# Side-chain replacements in a minibinder against the Comamonas tail terminator

The target is the tail terminator from Comamonas, possibly one domain of it.

Target sequence: MAKPNHLQLQILESLQAVLLAANTDAGSRVRVEGLNNLPTSSLPAIEIEVSDEEIDRKTMGSGGRATLQRDLIVEVGCLVKGGGDYLKRASELMAQVEEALFADGPTELDCLLGGRPRLRGTRPQHDDRGADPVYRIRIGWIFRYFTAEGRPRALGT

Starting minibinder: MKSIEEFVRELRERAEAKDEESLEYLKEAIAFVEEMLEDEEVPENLGPLFDAMRNLIWAYMEVFPDEEGLEVQLKYLELYKKYKEEEKR

Backbone model:
Amino acid sequence: MAKPNHLQLQILESLQAVLLAANTDAGSRVRVEGLNNLPTSSLPAIEIEVSDEEIDRKTMGSGGRATLQRDLIVEVGCLVKGGGDYLKRASELMAQVEEALFADGPTELDCLLGGRPRLRGTRPQHDDRGADPVYRIRIGWIFRYFTAEGRPRALGT
Amino acid sequence: MKSIEEFVRELRERAEAKDEESLEYLKEAIAFVEEMLEDEEVPENLGPLFDAMRNLIWAYMEVFPDEEGLEVQLKYLELYKKYKEEEKR
């Protein structure tokens, strides 16, 4: 039997599932950086990557094991081909991502989180990869979850 | 015994109040869902109740990130998985 992944990865894969189910302009082109590679010709696309994780140690559990409050900072990149009305296309994809994360109805992602996802900020970035320019807007999100110290594969105290 | 609609209303009201009493309402709703999921015929309208429970868990944990809240979150995850398995039938 396979053991569960680190909760951080479970959250990233659950986020990927939410964005796939939302049927955005990216369609099935939703990848987690470092797990899924997409050709650069496959646009528009959504890229999910971890930017940071801030950990605060709490003493809320019984016994001697602390509980870790983890604020996972995730960047969701909305990538479109440059040229033409690229800003409108990127903006539409960004709106679709935000709507998906705040949609009614529980998801598996929601079950892993110890708080409502928080929108952190947005940051445009031009990708100067030669002849095929890519325009990207990164949407920063904070996903809070809790694990027992030393037990990162499951929710816990 | 409370109906699904009564549970949803109460949970939504507690999500706005953001107080420690939310935990008791969550535990009661969890027990109700556990009972409903043990029946052979699962009500098709449990979605709104799961949604209200999720929102209240988040509201509670935002203010009171304690062991009991995490225990409720774990139970919620367990029940959600059971519900989704029943939904696929």

Every structure here, and every gain, loss or lack of change, is computed rather than measured.

## E62Q and Y80P

E62Q in helix 3 with Y80P in helix 4 ranks far worse than the starting design, which remains the reference. Originally, E62 forms a salt bridge with target R118, and Y80 lies against target P106, T107, E108 and C111, hydrogen-bonding to the P106 backbone. The variant cannot be placed reliably. Proline may distort the helix as well as removing the ring.

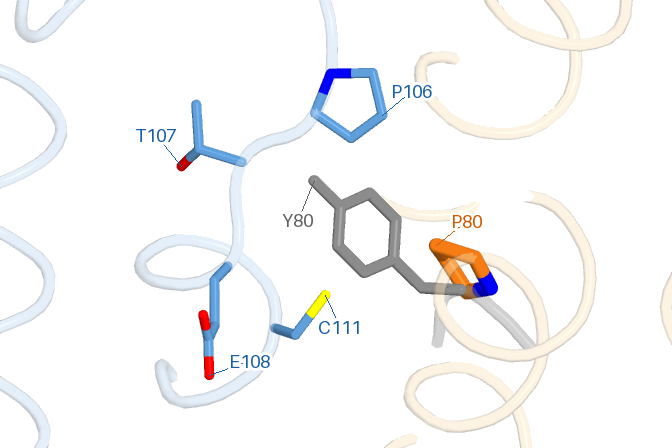
Y80P overlaid on the reference pose near target P106, T107, E108 and C111, with the old side chain gray, the new orange and the target blue. Dashes in these pictures mark polar contacts in a single prediction; the text follows the consensus of the predictions, so the two can differ.

## L74V and L77E

With L74V and L77E in helix 4, predicted binding is essentially unchanged, and neither is kept. Position 74 still touches target L155, and position 77 target C111, which suggests that neither contact strictly requires leucine.

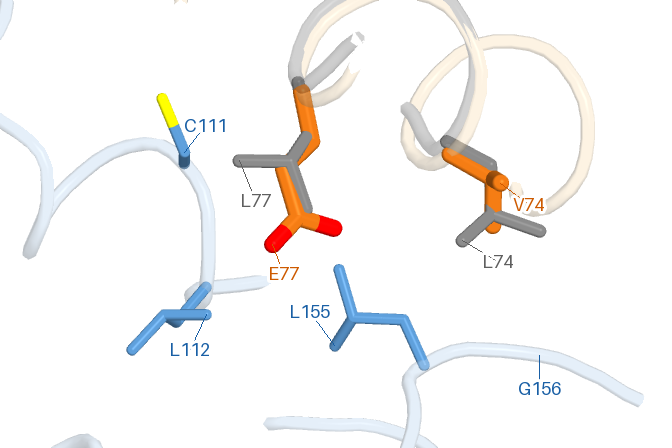
L74V and L77E beside target C111, L112, L155 and G156.

## Q73E and Y80N

Q73E and Y80N, both in helix 4, bring a large predicted loss. Binder Q73 hydrogen-bonds to the target backbone at C111, L112 and L113, whereas glutamate, lacking the amide's donor group, simply rests against target G114. N80 only grazes target C111. The binder shifts, and its R54 loses a salt bridge to target D110.

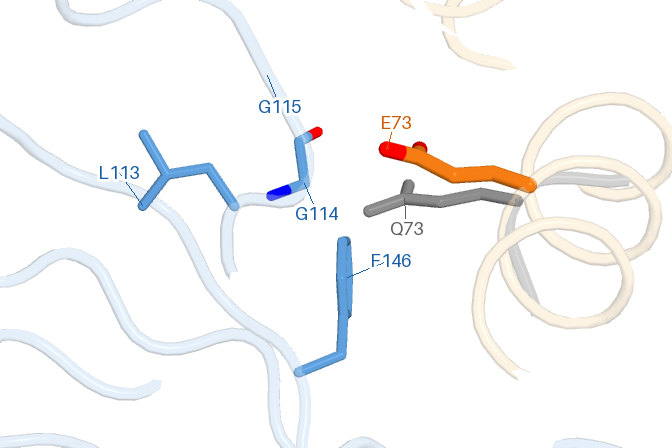
Q73E near target L113, G114, G115 and F146, with the reference overlaid on the new pose.

## R54S and Q73F

The calculation strongly disfavors R54S in helix 3 combined with Q73F. No dependable binding arrangement emerges. Serine cannot reproduce the salt bridge to target D110, nor phenylalanine the hydrogen bonds to the target backbone, so either could be responsible.

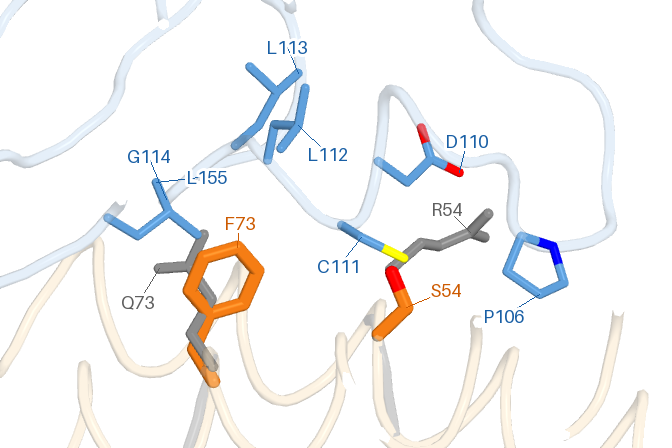
R54S and Q73F overlaid on the reference pose near target D110, C111, L112 and L113.

## D66N and L70F

D66N in the loop before helix 4, with L70F in that helix, greatly reduces predicted binding. Position 66 stays marginal. F70 keeps leucine's contacts with target F146 and T157 but exchanges target M60 for G156. Binder M61 leaves F146, and Q73 loses its bond to target L112, so the bulkier ring may unsettle its neighbors.

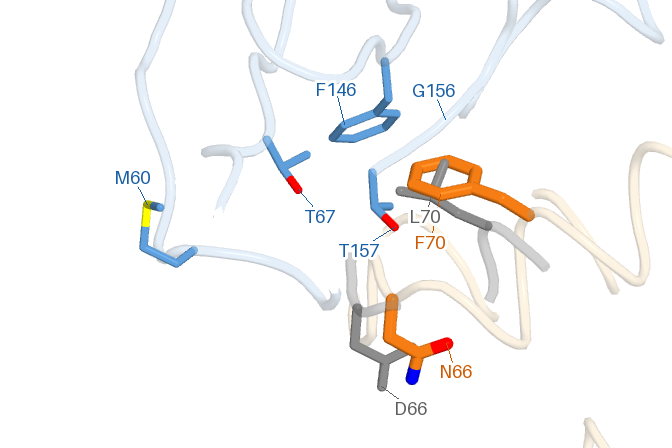
D66N and L70F among target M60, T67, F146, G156 and T157.

## P65Y and Y80L

The variant with the loop replacement P65Y and Y80L ranks far worse. Y65 adds target K58 and M60 to proline's contact with F146, but binder L70 loses M60 and F146. L80 retains target P106 and C111 while giving up T107, E108 and the backbone hydrogen bond. Hydrophobicity alone may be insufficient at position 80.

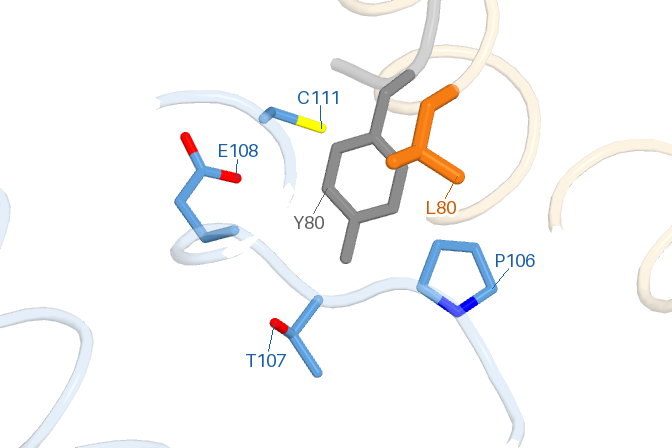
Y80L beside target P106, T107, E108 and C111.

## R54I and Q73K

R54I with Q73K gives a predicted loss. Isoleucine only skims target P106 and D110 and forms no salt bridge. K73 still bonds to the target backbone at C111 and L113, though not L112, so another donor seems able to do part of glutamine's job.

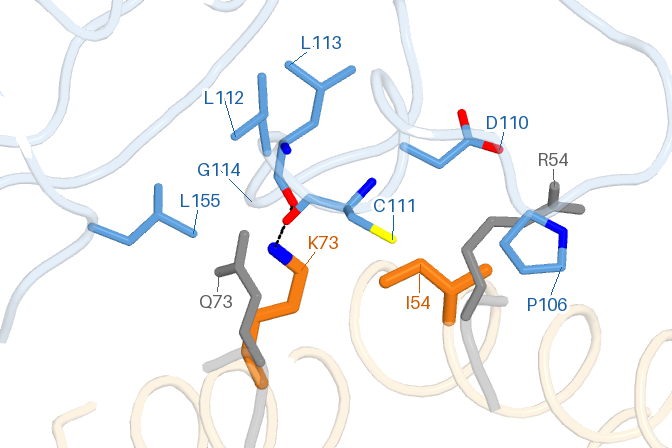
R54I and Q73K with target P106, D110, C111, L112 and L113.

## R54Y and Y80V

R54Y and Y80V together are strongly disfavored. The binder repositions, with Y54 against target G115 and R116 instead of D110, and V80 reaching only target P106 and C111. Binder W58 loses its hydrogen bond to the target L113 backbone. A new salt bridge from binder D51 to R116 evidently does not compensate.

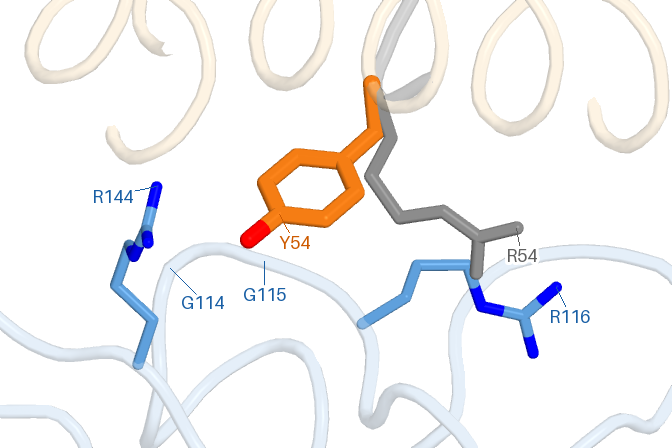
R54Y near target G114, G115, R116 and R144, with the reference overlaid on the new pose.

## G47L and F50S

G47L and F50S in helix 3 improve predicted binding, and this variant becomes the reference. Serine touches target P106 as phenylalanine did, while L47 makes no persistent contact where glycine brushed P106. Further along, binder W58 gains a hydrogen bond to the target D110 backbone, and M61 and E62 meet target G114 and G115, respectively. Replacing glycine may steady the helix, or the smaller serine may allow closer seating, but these effects cannot be separated.

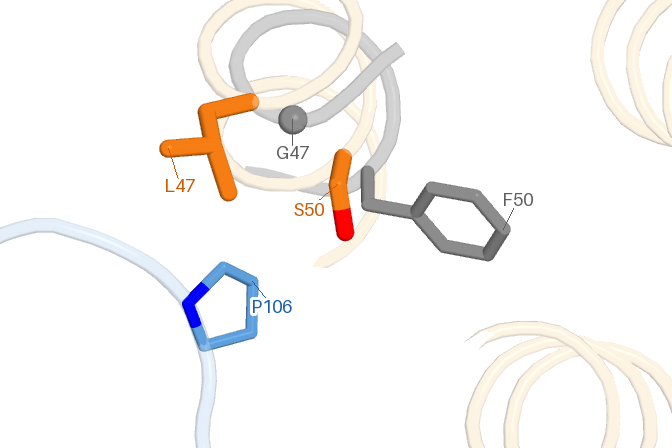
G47L and F50S near target P106.

## M61N and E71N

M61N in helix 3 with E71N in helix 4 ranks worse than the new reference. Methionine lies against target G114 and F146, whereas the shorter, polar asparagine scarcely reaches G114. Position 71 has no lasting target contact in either form, making lost hydrophobic packing at 61 the likelier cause.

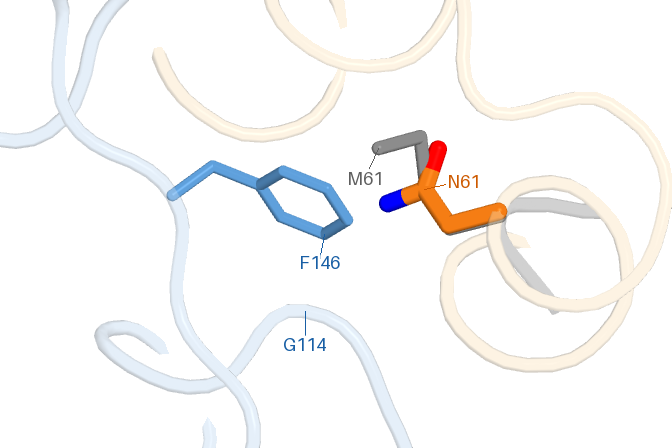
M61N beside target G114 and F146.

## R54K and Y76H

R54K, paired with Y76H in helix 4, produces a large predicted loss. Lysine keeps the salt bridge to target D110 and bonds to the target backbone at A103 and G105. Histidine touches target C111, as tyrosine did. These contacts do not explain the size of the loss.

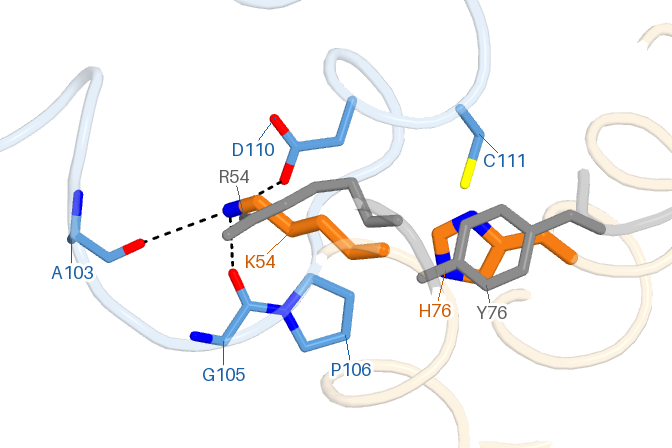
R54K and Y76H with target A103, G105, P106, D110 and C111.

## Q73W and Y80H

With Q73W and Y80H, predicted binding is reduced. Tryptophan spreads over target L113, G114, F146 and L155, but of glutamine's backbone bonds it retains only that to L113. H80 touches target P106 and C111 and lacks tyrosine's bond to the target E108 backbone. Extra packing apparently does not offset the missing hydrogen bonds.

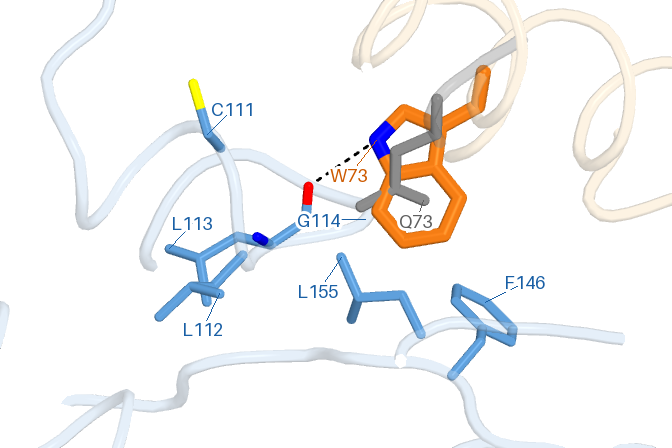
Q73W among target C111, L112, L113, G114, F146 and L155.

## D51E and E62I

D51E and E62I in helix 3 rank about level with the reference and are not retained. Where aspartate made only slight contact, E51 bonds to the target G105 backbone, but it also nears the like charge of target D104, so the effects may cancel. I62 gives up glutamate's contacts with target G115 and R116.

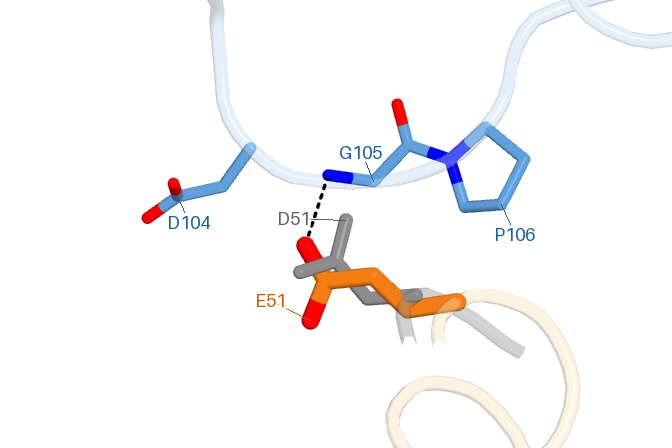
D51E beside target D104, G105 and P106.

## L70M and L74I

L70M and L74I leave predicted binding about the same, so the reference stands. M70 keeps target F146, G156 and T157 and adds L155, which position 74 touches before and after. Flexible methionine seems to fit leucine's place at 70.

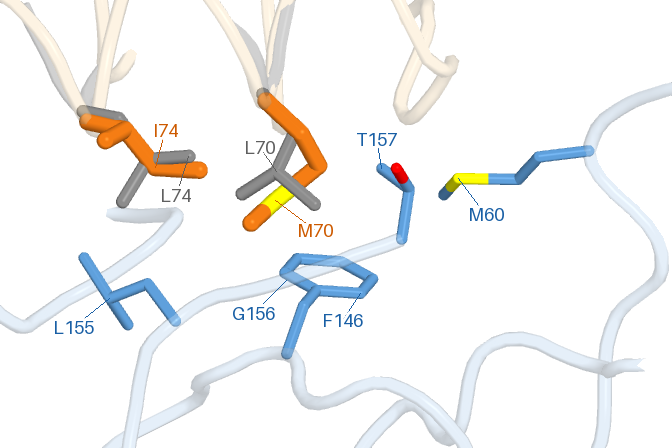
L70M and L74I near target M60, F146, L155, G156 and T157.

## L74Q and K81R

L74Q and K81R in helix 4 yield a predicted gain, and both join the reference. Leucine only rested against target L155, while glutamine contacts L155 and G156 and hydrogen-bonds to their backbone. Lysine hardly reached target E108, while arginine forms a salt bridge with it and a hydrogen bond to target Q10. Either set of polar contacts, or both, could account for the gain.

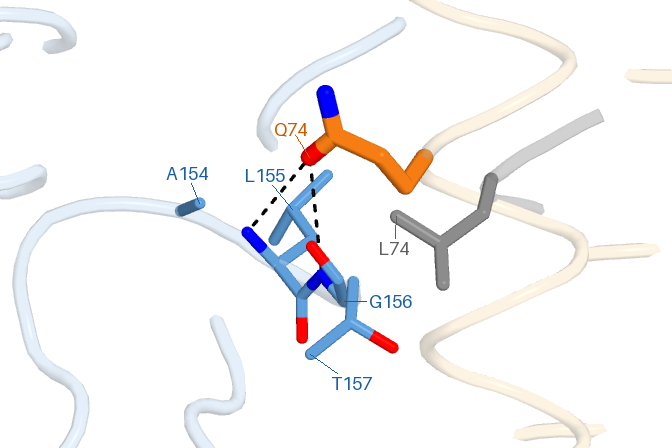
L74Q beside target A154, L155, G156 and T157.

## P65N and Y80R

P65N with Y80R ranks far worse than the updated reference. N65 bonds to target Q69 in place of proline's contacts with target K58, M60, T67 and F146. R80 pairs with target D110 but loses tyrosine's bonds to the target backbone at P106 and E108. The binder shifts, suggesting that the new polar contacts come at the expense of overall fit.

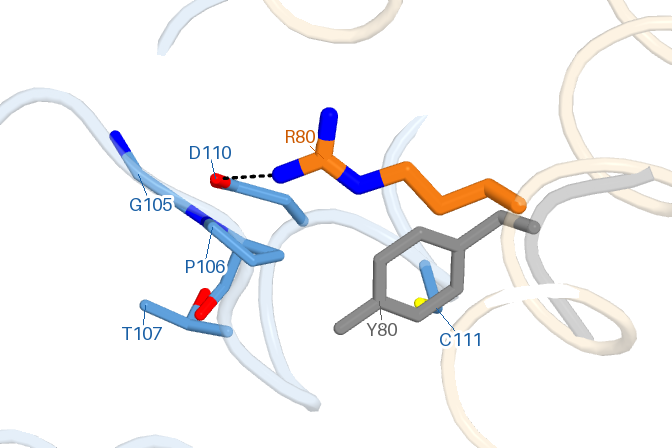
Y80R near target G105, P106, T107, D110 and C111, with the reference overlaid on the new pose.

## E67R and Q73G

E67R and Q73G in helix 4 sharply reduce predicted binding. Position 67 trades a hydrogen bond to the target R65 backbone for contact with target T157. Glycine removes all of Q73's steady contacts and may also loosen the helix.

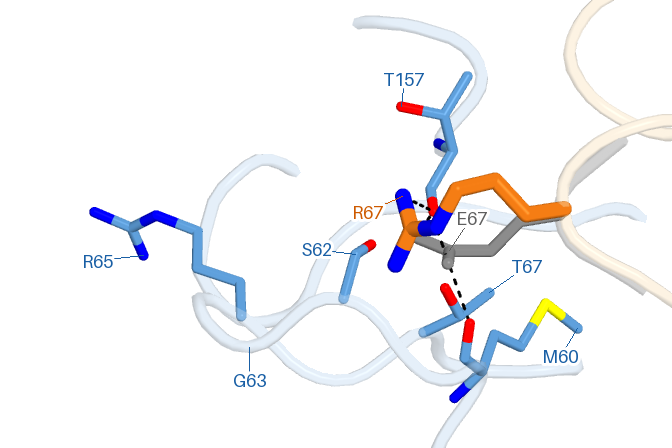
E67R near target M60, R65, T67 and T157, with the reference overlaid on the new pose.

## The final design and what the target favors

The best design carries G47L, F50S, L74Q and K81R. It ranks far better than the start, and its interface is predicted with confidence.

Final sequence: MKSIEEFVRELRERAEAKDEESLEYLKEAIAFVEEMLEDEEVPENLLPLSDAMRNLIWAYMEVFPDEEGLEVQQKYLELYRKYKEEEKR

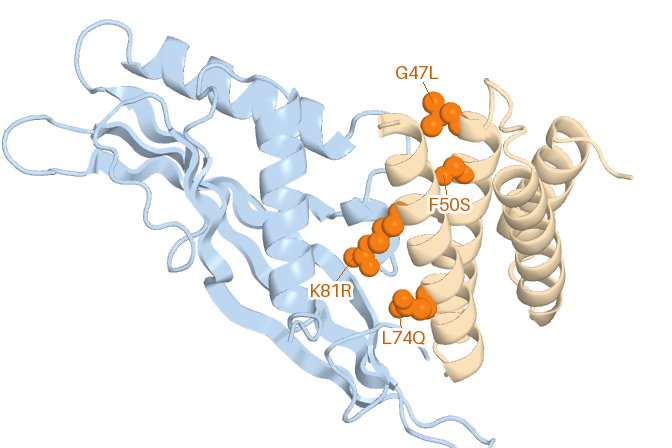
The final complex, with the target pale blue, the binder pale orange and the side chains that differ from the start as orange spheres.

The predictions favor a binder that hydrogen-bonds to the target's exposed backbone: Q73 to target C111, L112 and L113, Y80 to target P106 and E108, Q74 to target L155 and G156, and the never-replaced W58 to target D110 and L113. Arginines at binder positions 54 and 81 pair with target D110 and E108. Nonpolar binder residues M61, P65 and L70 surround target F146, while Y76 and L77 cover target C111. Leucine at 47 with serine at 50 is favored beside target G105 and P106.

Because replacements come in pairs, preferences at single positions are inferences. Binder positions 51, 62, 74 and 77 tolerate some change, and 70 accepts methionine. Every variant altering R54, Q73, Y80 or P65 is disfavored, as are those containing M61N, L70F or Y76H. The calculations argue most consistently against giving up the arginine at 54, the amide at 73 or the hydroxyl-bearing ring at 80.